# Antibody side chains at a mixed greasy and charged site on a YopX domain protein

The site on this YopX domain-containing protein from Lachnospiraceae poses a chemical problem: hydrophobic side chains lie among both acids and bases. An antibody Fv must cover the greasy surface without stranding the neighbouring charges away from water. All structures and binding effects here are computed, not measured.

Target sequence: MRIRGFNEKKQEWVIIEITDGGAMVGLENWYDIASCSVGVSTEKADMRGKEVFQGDIILSYSTDIEMEIKYGCYQSYCPEDKCVMNNIGFYAVGETLKDMPIGPLDEYAIVIANTYGK

Starting Fv: VH: QVQLVQSGAEVKKPGSSVKVSCKASGGSLKRVYYSWVRQAPGQGLEWMGGIDPILGTANYAQKFQGRVTITADESTSTAYMELSSLRSEDTAVYYCARSNIIDALSGSPRLLGPKIWGQGTTVTVSS VL: QSALTQPASVSASPGQSITISCTGTSSVDLEDEEVSWYQQHPGKAPKLLIFDDNLRASGVSHRFSGSKSGNTASLTISGLQAEDEADYYCASSDDSGIVVFGTGTKVTVL

Numbering runs sequentially along each chain. H: and L: mark the antibody's heavy and light chains, and unprefixed residues belong to the target. Each mutant is built on and compared with the working design, the best so far.

## H:S99A + H:D103V

In CDR-H3, H:Ser99 has no stable target contact, while H:Asp103 forms a salt bridge with Arg48. Together, the swaps are predicted neither to help nor to hurt binding, and are not kept. H:Val103 grazes Ile112 and Ala113, and L:Asp52 takes up Arg48, perhaps compensating for the lost bridge.

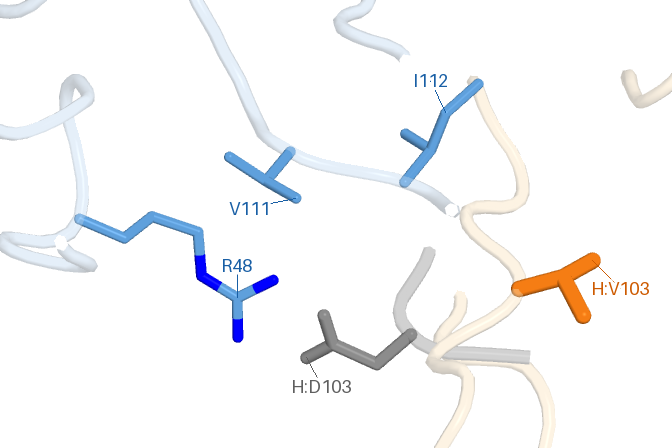
H:D103V near Arg48, Val111 and Ile112, with the old side chain gray, the new one orange and target residues blue. Here and below, any dashes link polar atoms that lie close in one sampled model; the text follows the consensus of the predictions, so the two can differ.

## L:F51L + L:S58D

Framework residue L:Phe51 lies against Met47, Tyr61 and Ile110, and L:Ser58 in CDR-L2 meets Ser62. Should both swaps be made, predicted recognition deteriorates sharply. No reliable binding arrangement emerges. Removing an aromatic ring from a hydrophobic patch or adding a charge could be responsible.

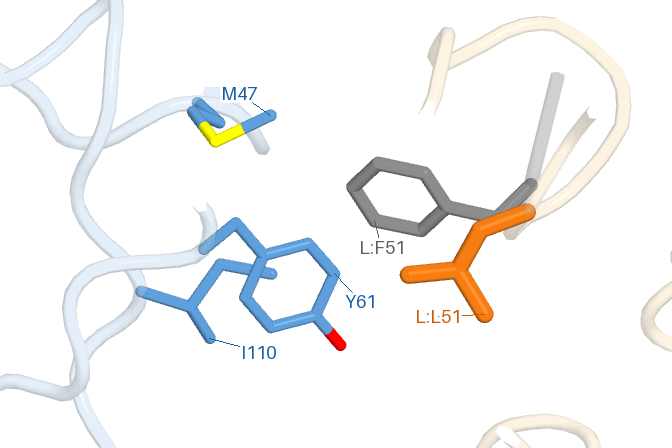
L:F51L with Met47, Tyr61 and Ile110.

## L:L55Q

L:Leu55 in CDR-L2 rests against Met47. Glutamine probably leaves the Fv binding less tightly in the model. The mutant's placement is uncertain, but a polar amide is plausibly a poorer partner for methionine.

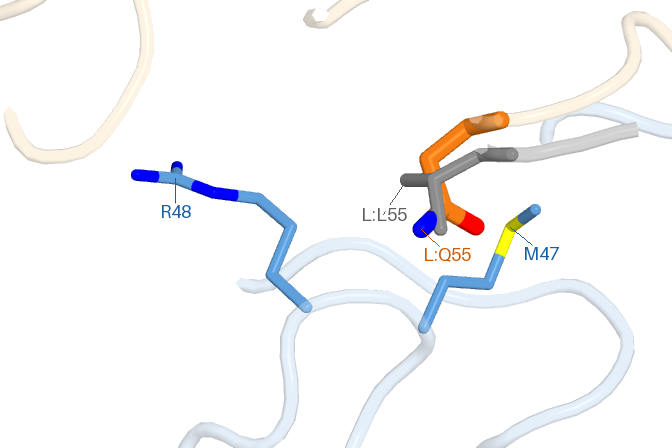
L:L55Q beside Met47 and Arg48.

## H:D103G

This swap removes the H:Asp103 side chain that pairs with Arg48. Computed binding suffers greatly, and the complex cannot be modelled with confidence. Since the valine-containing mutant tolerates losing this charge, glycine's flexibility is the likelier cause.

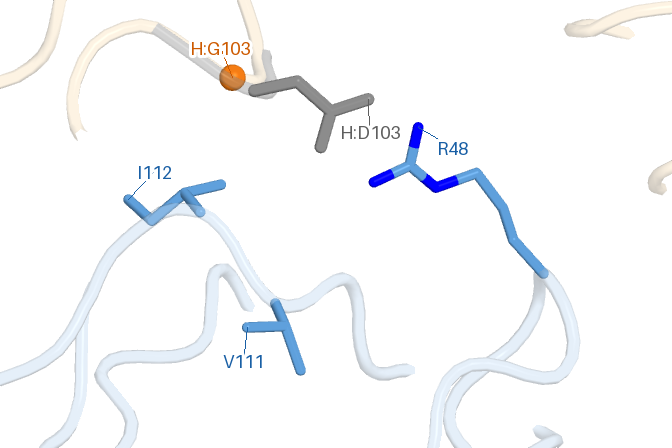
H:D103G laid onto the earlier design's pose, near Arg48, Val111 and Ile112.

## H:K30S

H:Lys30 in CDR-H1 leans on Glu66. With serine, recognition is expected to continue essentially unaltered, so the working design stands. The Fv shifts: H:Ser30 meets Ile112, H:Leu29 reaches Ile57, and H:Ser28 and the H:Leu29 backbone hydrogen-bond to Glu66. These contacts may offset the lost one.

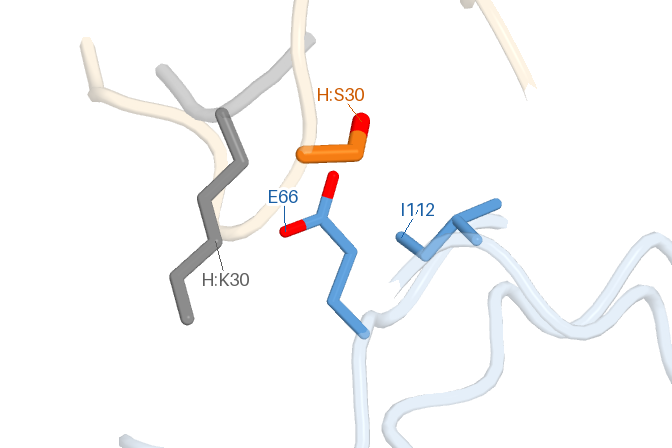
H:K30S with Glu66 and Ile112, the old binder laid onto the new pose.

## H:K115Q

H:Lys115 in CDR-H3 lies along Tyr61, hydrogen-bonds to its backbone and forms a salt bridge with Asp64. Glutamine probably weakens binding, according to the prediction. No dependable pose is found, and losing the charge that complements Asp64 is a likely contributor.

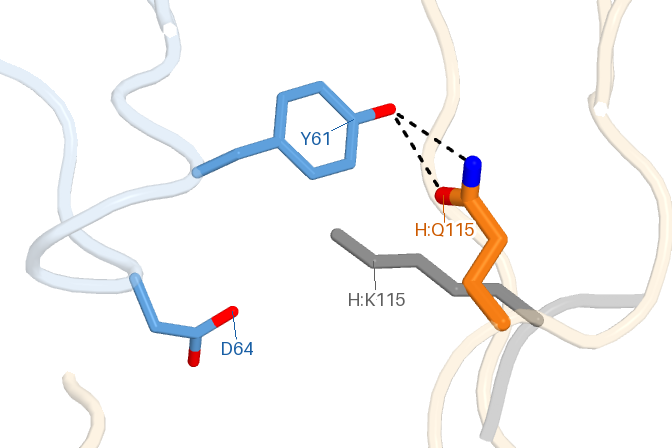
H:K115Q with Tyr61 and Asp64.

## H:L55S

H:Leu55 in CDR-H2 makes no lasting target contact. Serine is predicted to help binding greatly, and this mutant becomes the working design. H:Ser55 is also out of contact, but H:Arg31 gains a salt bridge with Glu66 and L:Leu55 reaches Arg48. The effect appears indirect, and the contacts do not reveal how it arises.

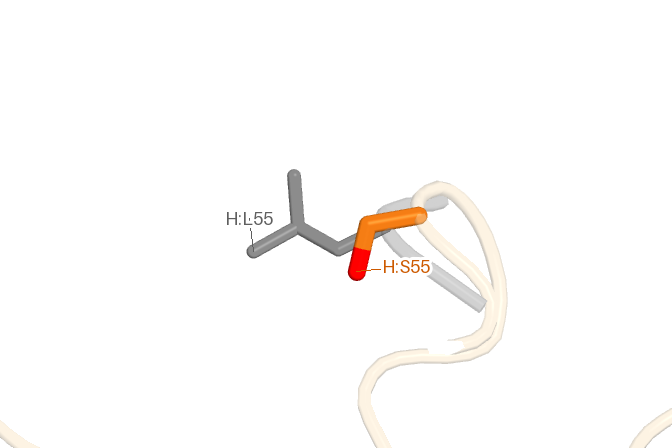
H:L55S, the old binder laid onto the new pose, with no target residue close enough to draw.

## H:R31S

H:Arg31 in CDR-H1 now pairs with Glu66. Should it become serine, modelled recognition deteriorates. H:Ser31 only brushes Glu66, and L:Leu55 loses Arg48. Serine presumably lacks the reach and charge to hold this acid.

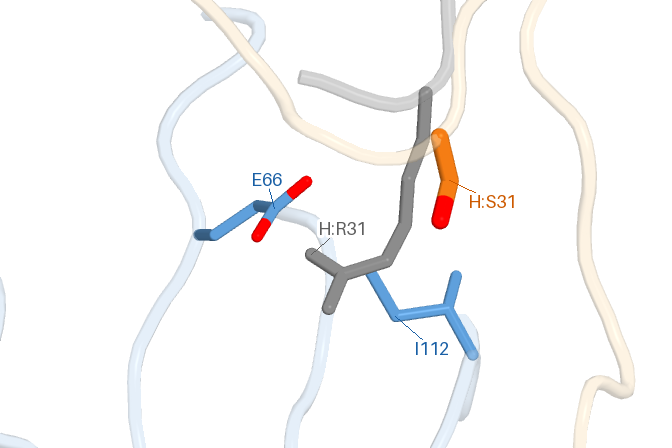
H:R31S with Glu66 and Ile112.

## H:L105D

H:Leu105 in CDR-H3 sits against Ala113. Aspartate leaves the Fv binding more tightly in the model and is carried forward. H:Asp105 forms a salt bridge with Lys50, which seems worth more than a hydrophobic contact with a small alanine.

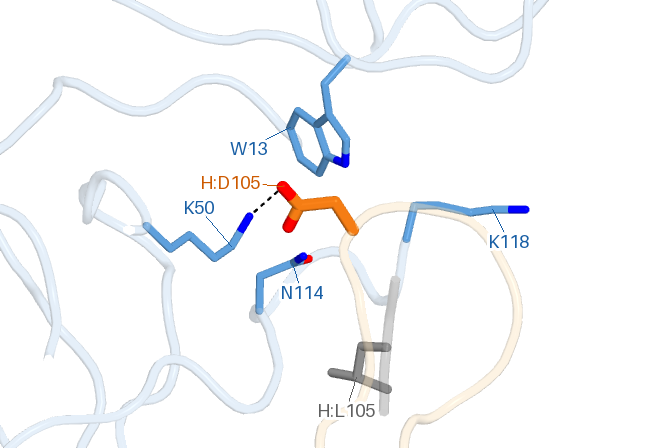
H:L105D with Trp13, Lys50, Asn114 and Lys118, the old binder laid onto the new pose.

## H:I102K + H:D103N

H:Ile102 nestles against Arg48, Ile110 and Ile112, while H:Asp103 now makes a backbone-to-backbone hydrogen bond with Ile112. The pair is predicted to hurt binding severely. That bond survives, but H:Lys102 retains only the isoleucine contacts. Although L:Asp52 and L:Asn54 gain hydrogen bonds to Arg48, those from H:Asn100 to Asp64 and H:Lys115 to Tyr61 disappear. A positive charge between greasy residues and an arginine is a plausible culprit, though neither swap is tested alone.

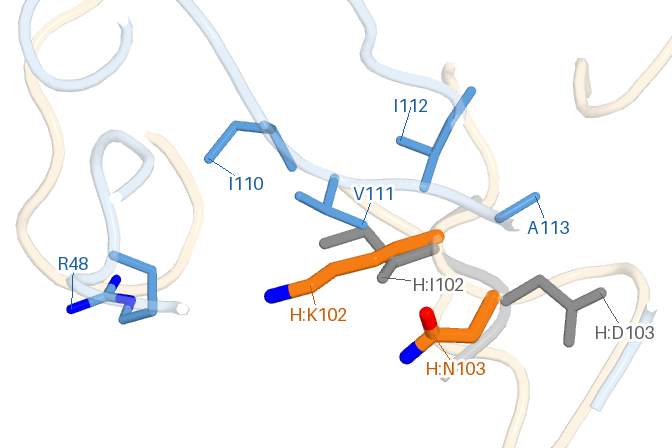
H:I102K + H:D103N with Arg48, Ile110, Val111, Ile112 and Ala113.

## H:D103E + L:D94V

H:Asp103 holds Ile112 through its backbone, and L:Asp94 in CDR-L3 has no persistent target contact. With both swaps, computed recognition improves, and both enter the working design. H:Glu103 keeps the same bond and L:Val94 stays out of contact, so the contacts neither explain the gain nor assign it to either swap.

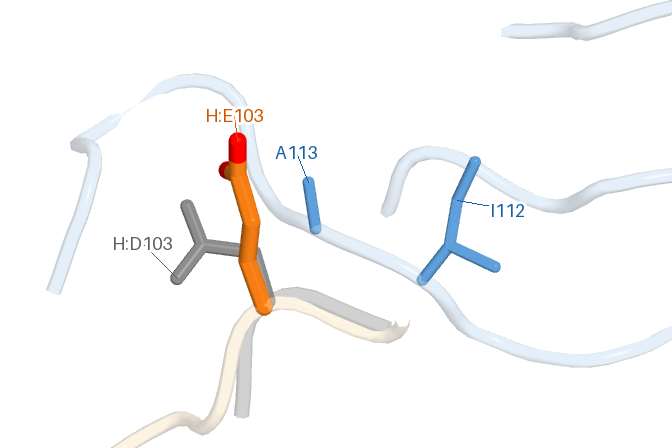
H:D103E beside Ile112 and Ala113.

## H:I54S

H:Ile54 in CDR-H2 does not engage the target steadily. Serine is expected to leave binding about as tight and is not adopted. It forms no stable contact either, so the benefit next door does not extend to this position.

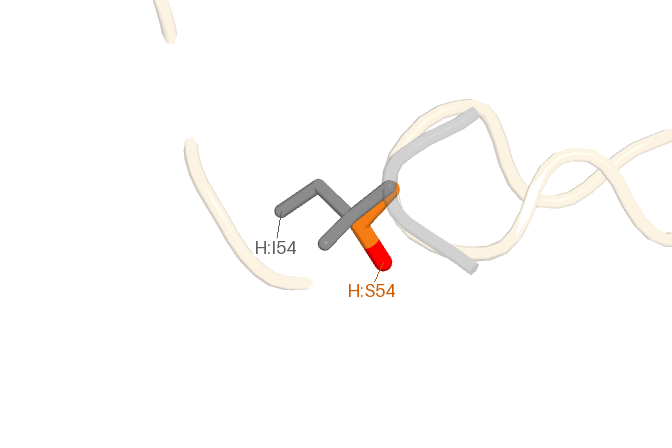
H:I54S, with no target residue near enough to draw.

## H:R110E + L:E31D

H:Arg110 in CDR-H3 sits near the like-charged Arg48, while L:Glu31 in CDR-L1 has no regular target partner. Predicted binding is neither helped nor hurt, and the pair is set aside. H:Glu110 bridges to Arg48, H:Asp105 meets Trp13, and L:Asp31 remains unengaged. The new bridge may barely repay the cost of displacing water from its charges.

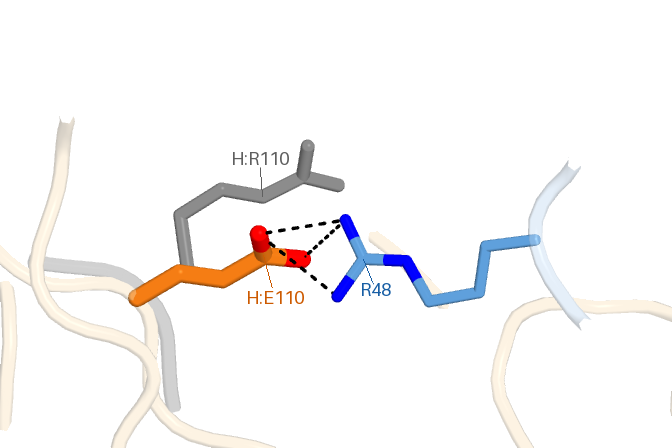
H:R110E with Arg48.

## H:K115R

H:Lys115 engages Asp64 and both the surface and backbone of Tyr61. Should arginine replace it, predicted recognition deteriorates. H:Arg115 keeps the salt bridge and Tyr61 contact, and H:Val2 reaches Asp64, but the backbone hydrogen bond is lost. Since glutamine also fares worse, the position seems to need lysine's shape as well as its charge.

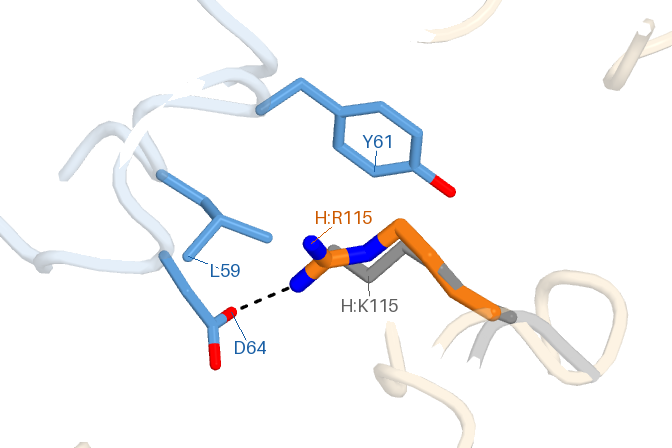
H:K115R with Leu59, Tyr61 and Asp64.

## H:R31N

H:Arg31 bridges to Glu66 and lies across Ile112 and Ala113. Asparagine probably loosens binding in the model. H:Asn31 still meets Ile112, but loses Ala113 and offers Glu66 only a hydrogen bond. As with serine, a short neutral side chain seems a poor substitute.

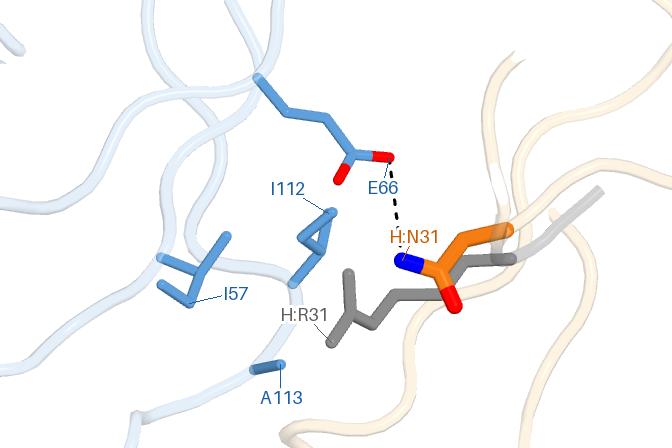
H:R31N with Ile57, Glu66, Ile112 and Ala113.

## H:K30R

H:Lys30 now only skims Glu66. Arginine makes no clear difference to computed binding and is not retained. Its contact is equally faint, which may explain the tolerance. Elsewhere, H:Asp105 gains a bridge to Arg48 and L:Ser58 loses Ser62.

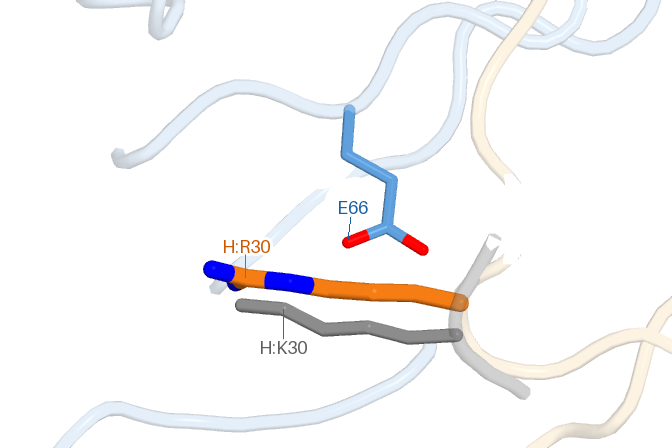
H:K30R beside Glu66.

## H:K30R + H:R110E

H:Lys30 grazes Glu66, and H:Arg110 lies close to Arg48. Should both be swapped, recognition is expected to deteriorate. H:Glu110 pairs with Arg48, H:Arg30 meets Ala113 and makes a backbone hydrogen bond with Glu66, and H:Leu29 also reaches Glu66. However, H:Arg31 loses Glu66 and Ile112, which probably outweighs these gains. Swaps tolerated in separate mutants need not be tolerated together.

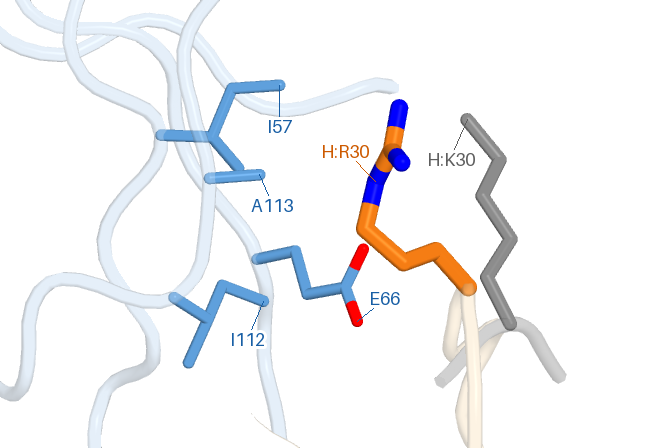
H:K30R with Ile57, Glu66, Ile112 and Ala113.

## What the target wants

The best design carries H:L55S + H:D103E + H:L105D + L:D94V. It has a confidently modelled interface and is predicted to bind far better than the starting Fv.

Final Fv: VH: QVQLVQSGAEVKKPGSSVKVSCKASGGSLKRVYYSWVRQAPGQGLEWMGGIDPISGTANYAQKFQGRVTITADESTSTAYMELSSLRSEDTAVYYCARSNIIEADSGSPRLLGPKIWGQGTTVTVSS VL: QSALTQPASVSASPGQSITISCTGTSSVDLEDEEVSWYQQHPGKAPKLLIFDDNLRASGVSHRFSGSKSGNTASLTISGLQAEDEADYYCASSVDSGIVVFGTGTKVTVL

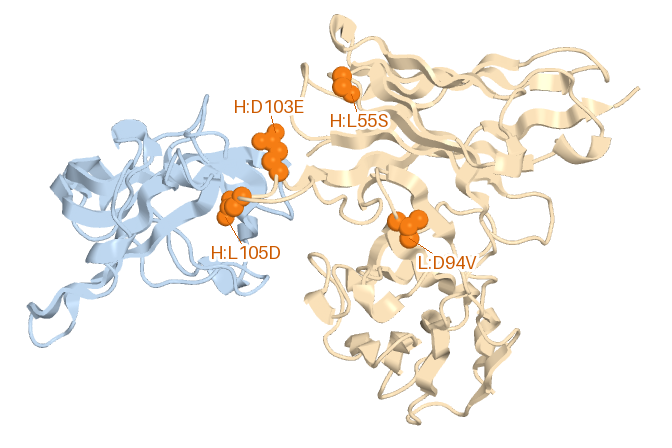
The whole final complex, with the target pale blue, the binder pale orange and side chains that differ from the start as orange spheres.

The predictions favor hydrophobic cover at H:Ile102 for Ile110 and Ile112, at L:Leu55 for Met47, and at L:Phe51 for Met47, Tyr61 and Ile110, although H:Ile102 and L:Phe51 are changed only in paired swaps. H:Leu112 and L:Leu48 also cover Tyr61.

Around this patch, they favor arginine at H:31 for Glu66, lysine at H:115 for Asp64 and the Tyr61 backbone, and aspartate at H:105 for Lys50. The untested H:Arg98 and L:Asp52 supply further bridges to Asp64 and Arg48. H:103 binds Ile112 through its backbone and accommodates glutamate, while serine at H:55 is favored despite lying out of contact.

The models argue against glycine at H:103, polar or charged groups on the hydrophobic patch, and swaps that dislodge H:Arg31 or alter H:Lys115. An added salt bridge alone does not guarantee better predicted binding.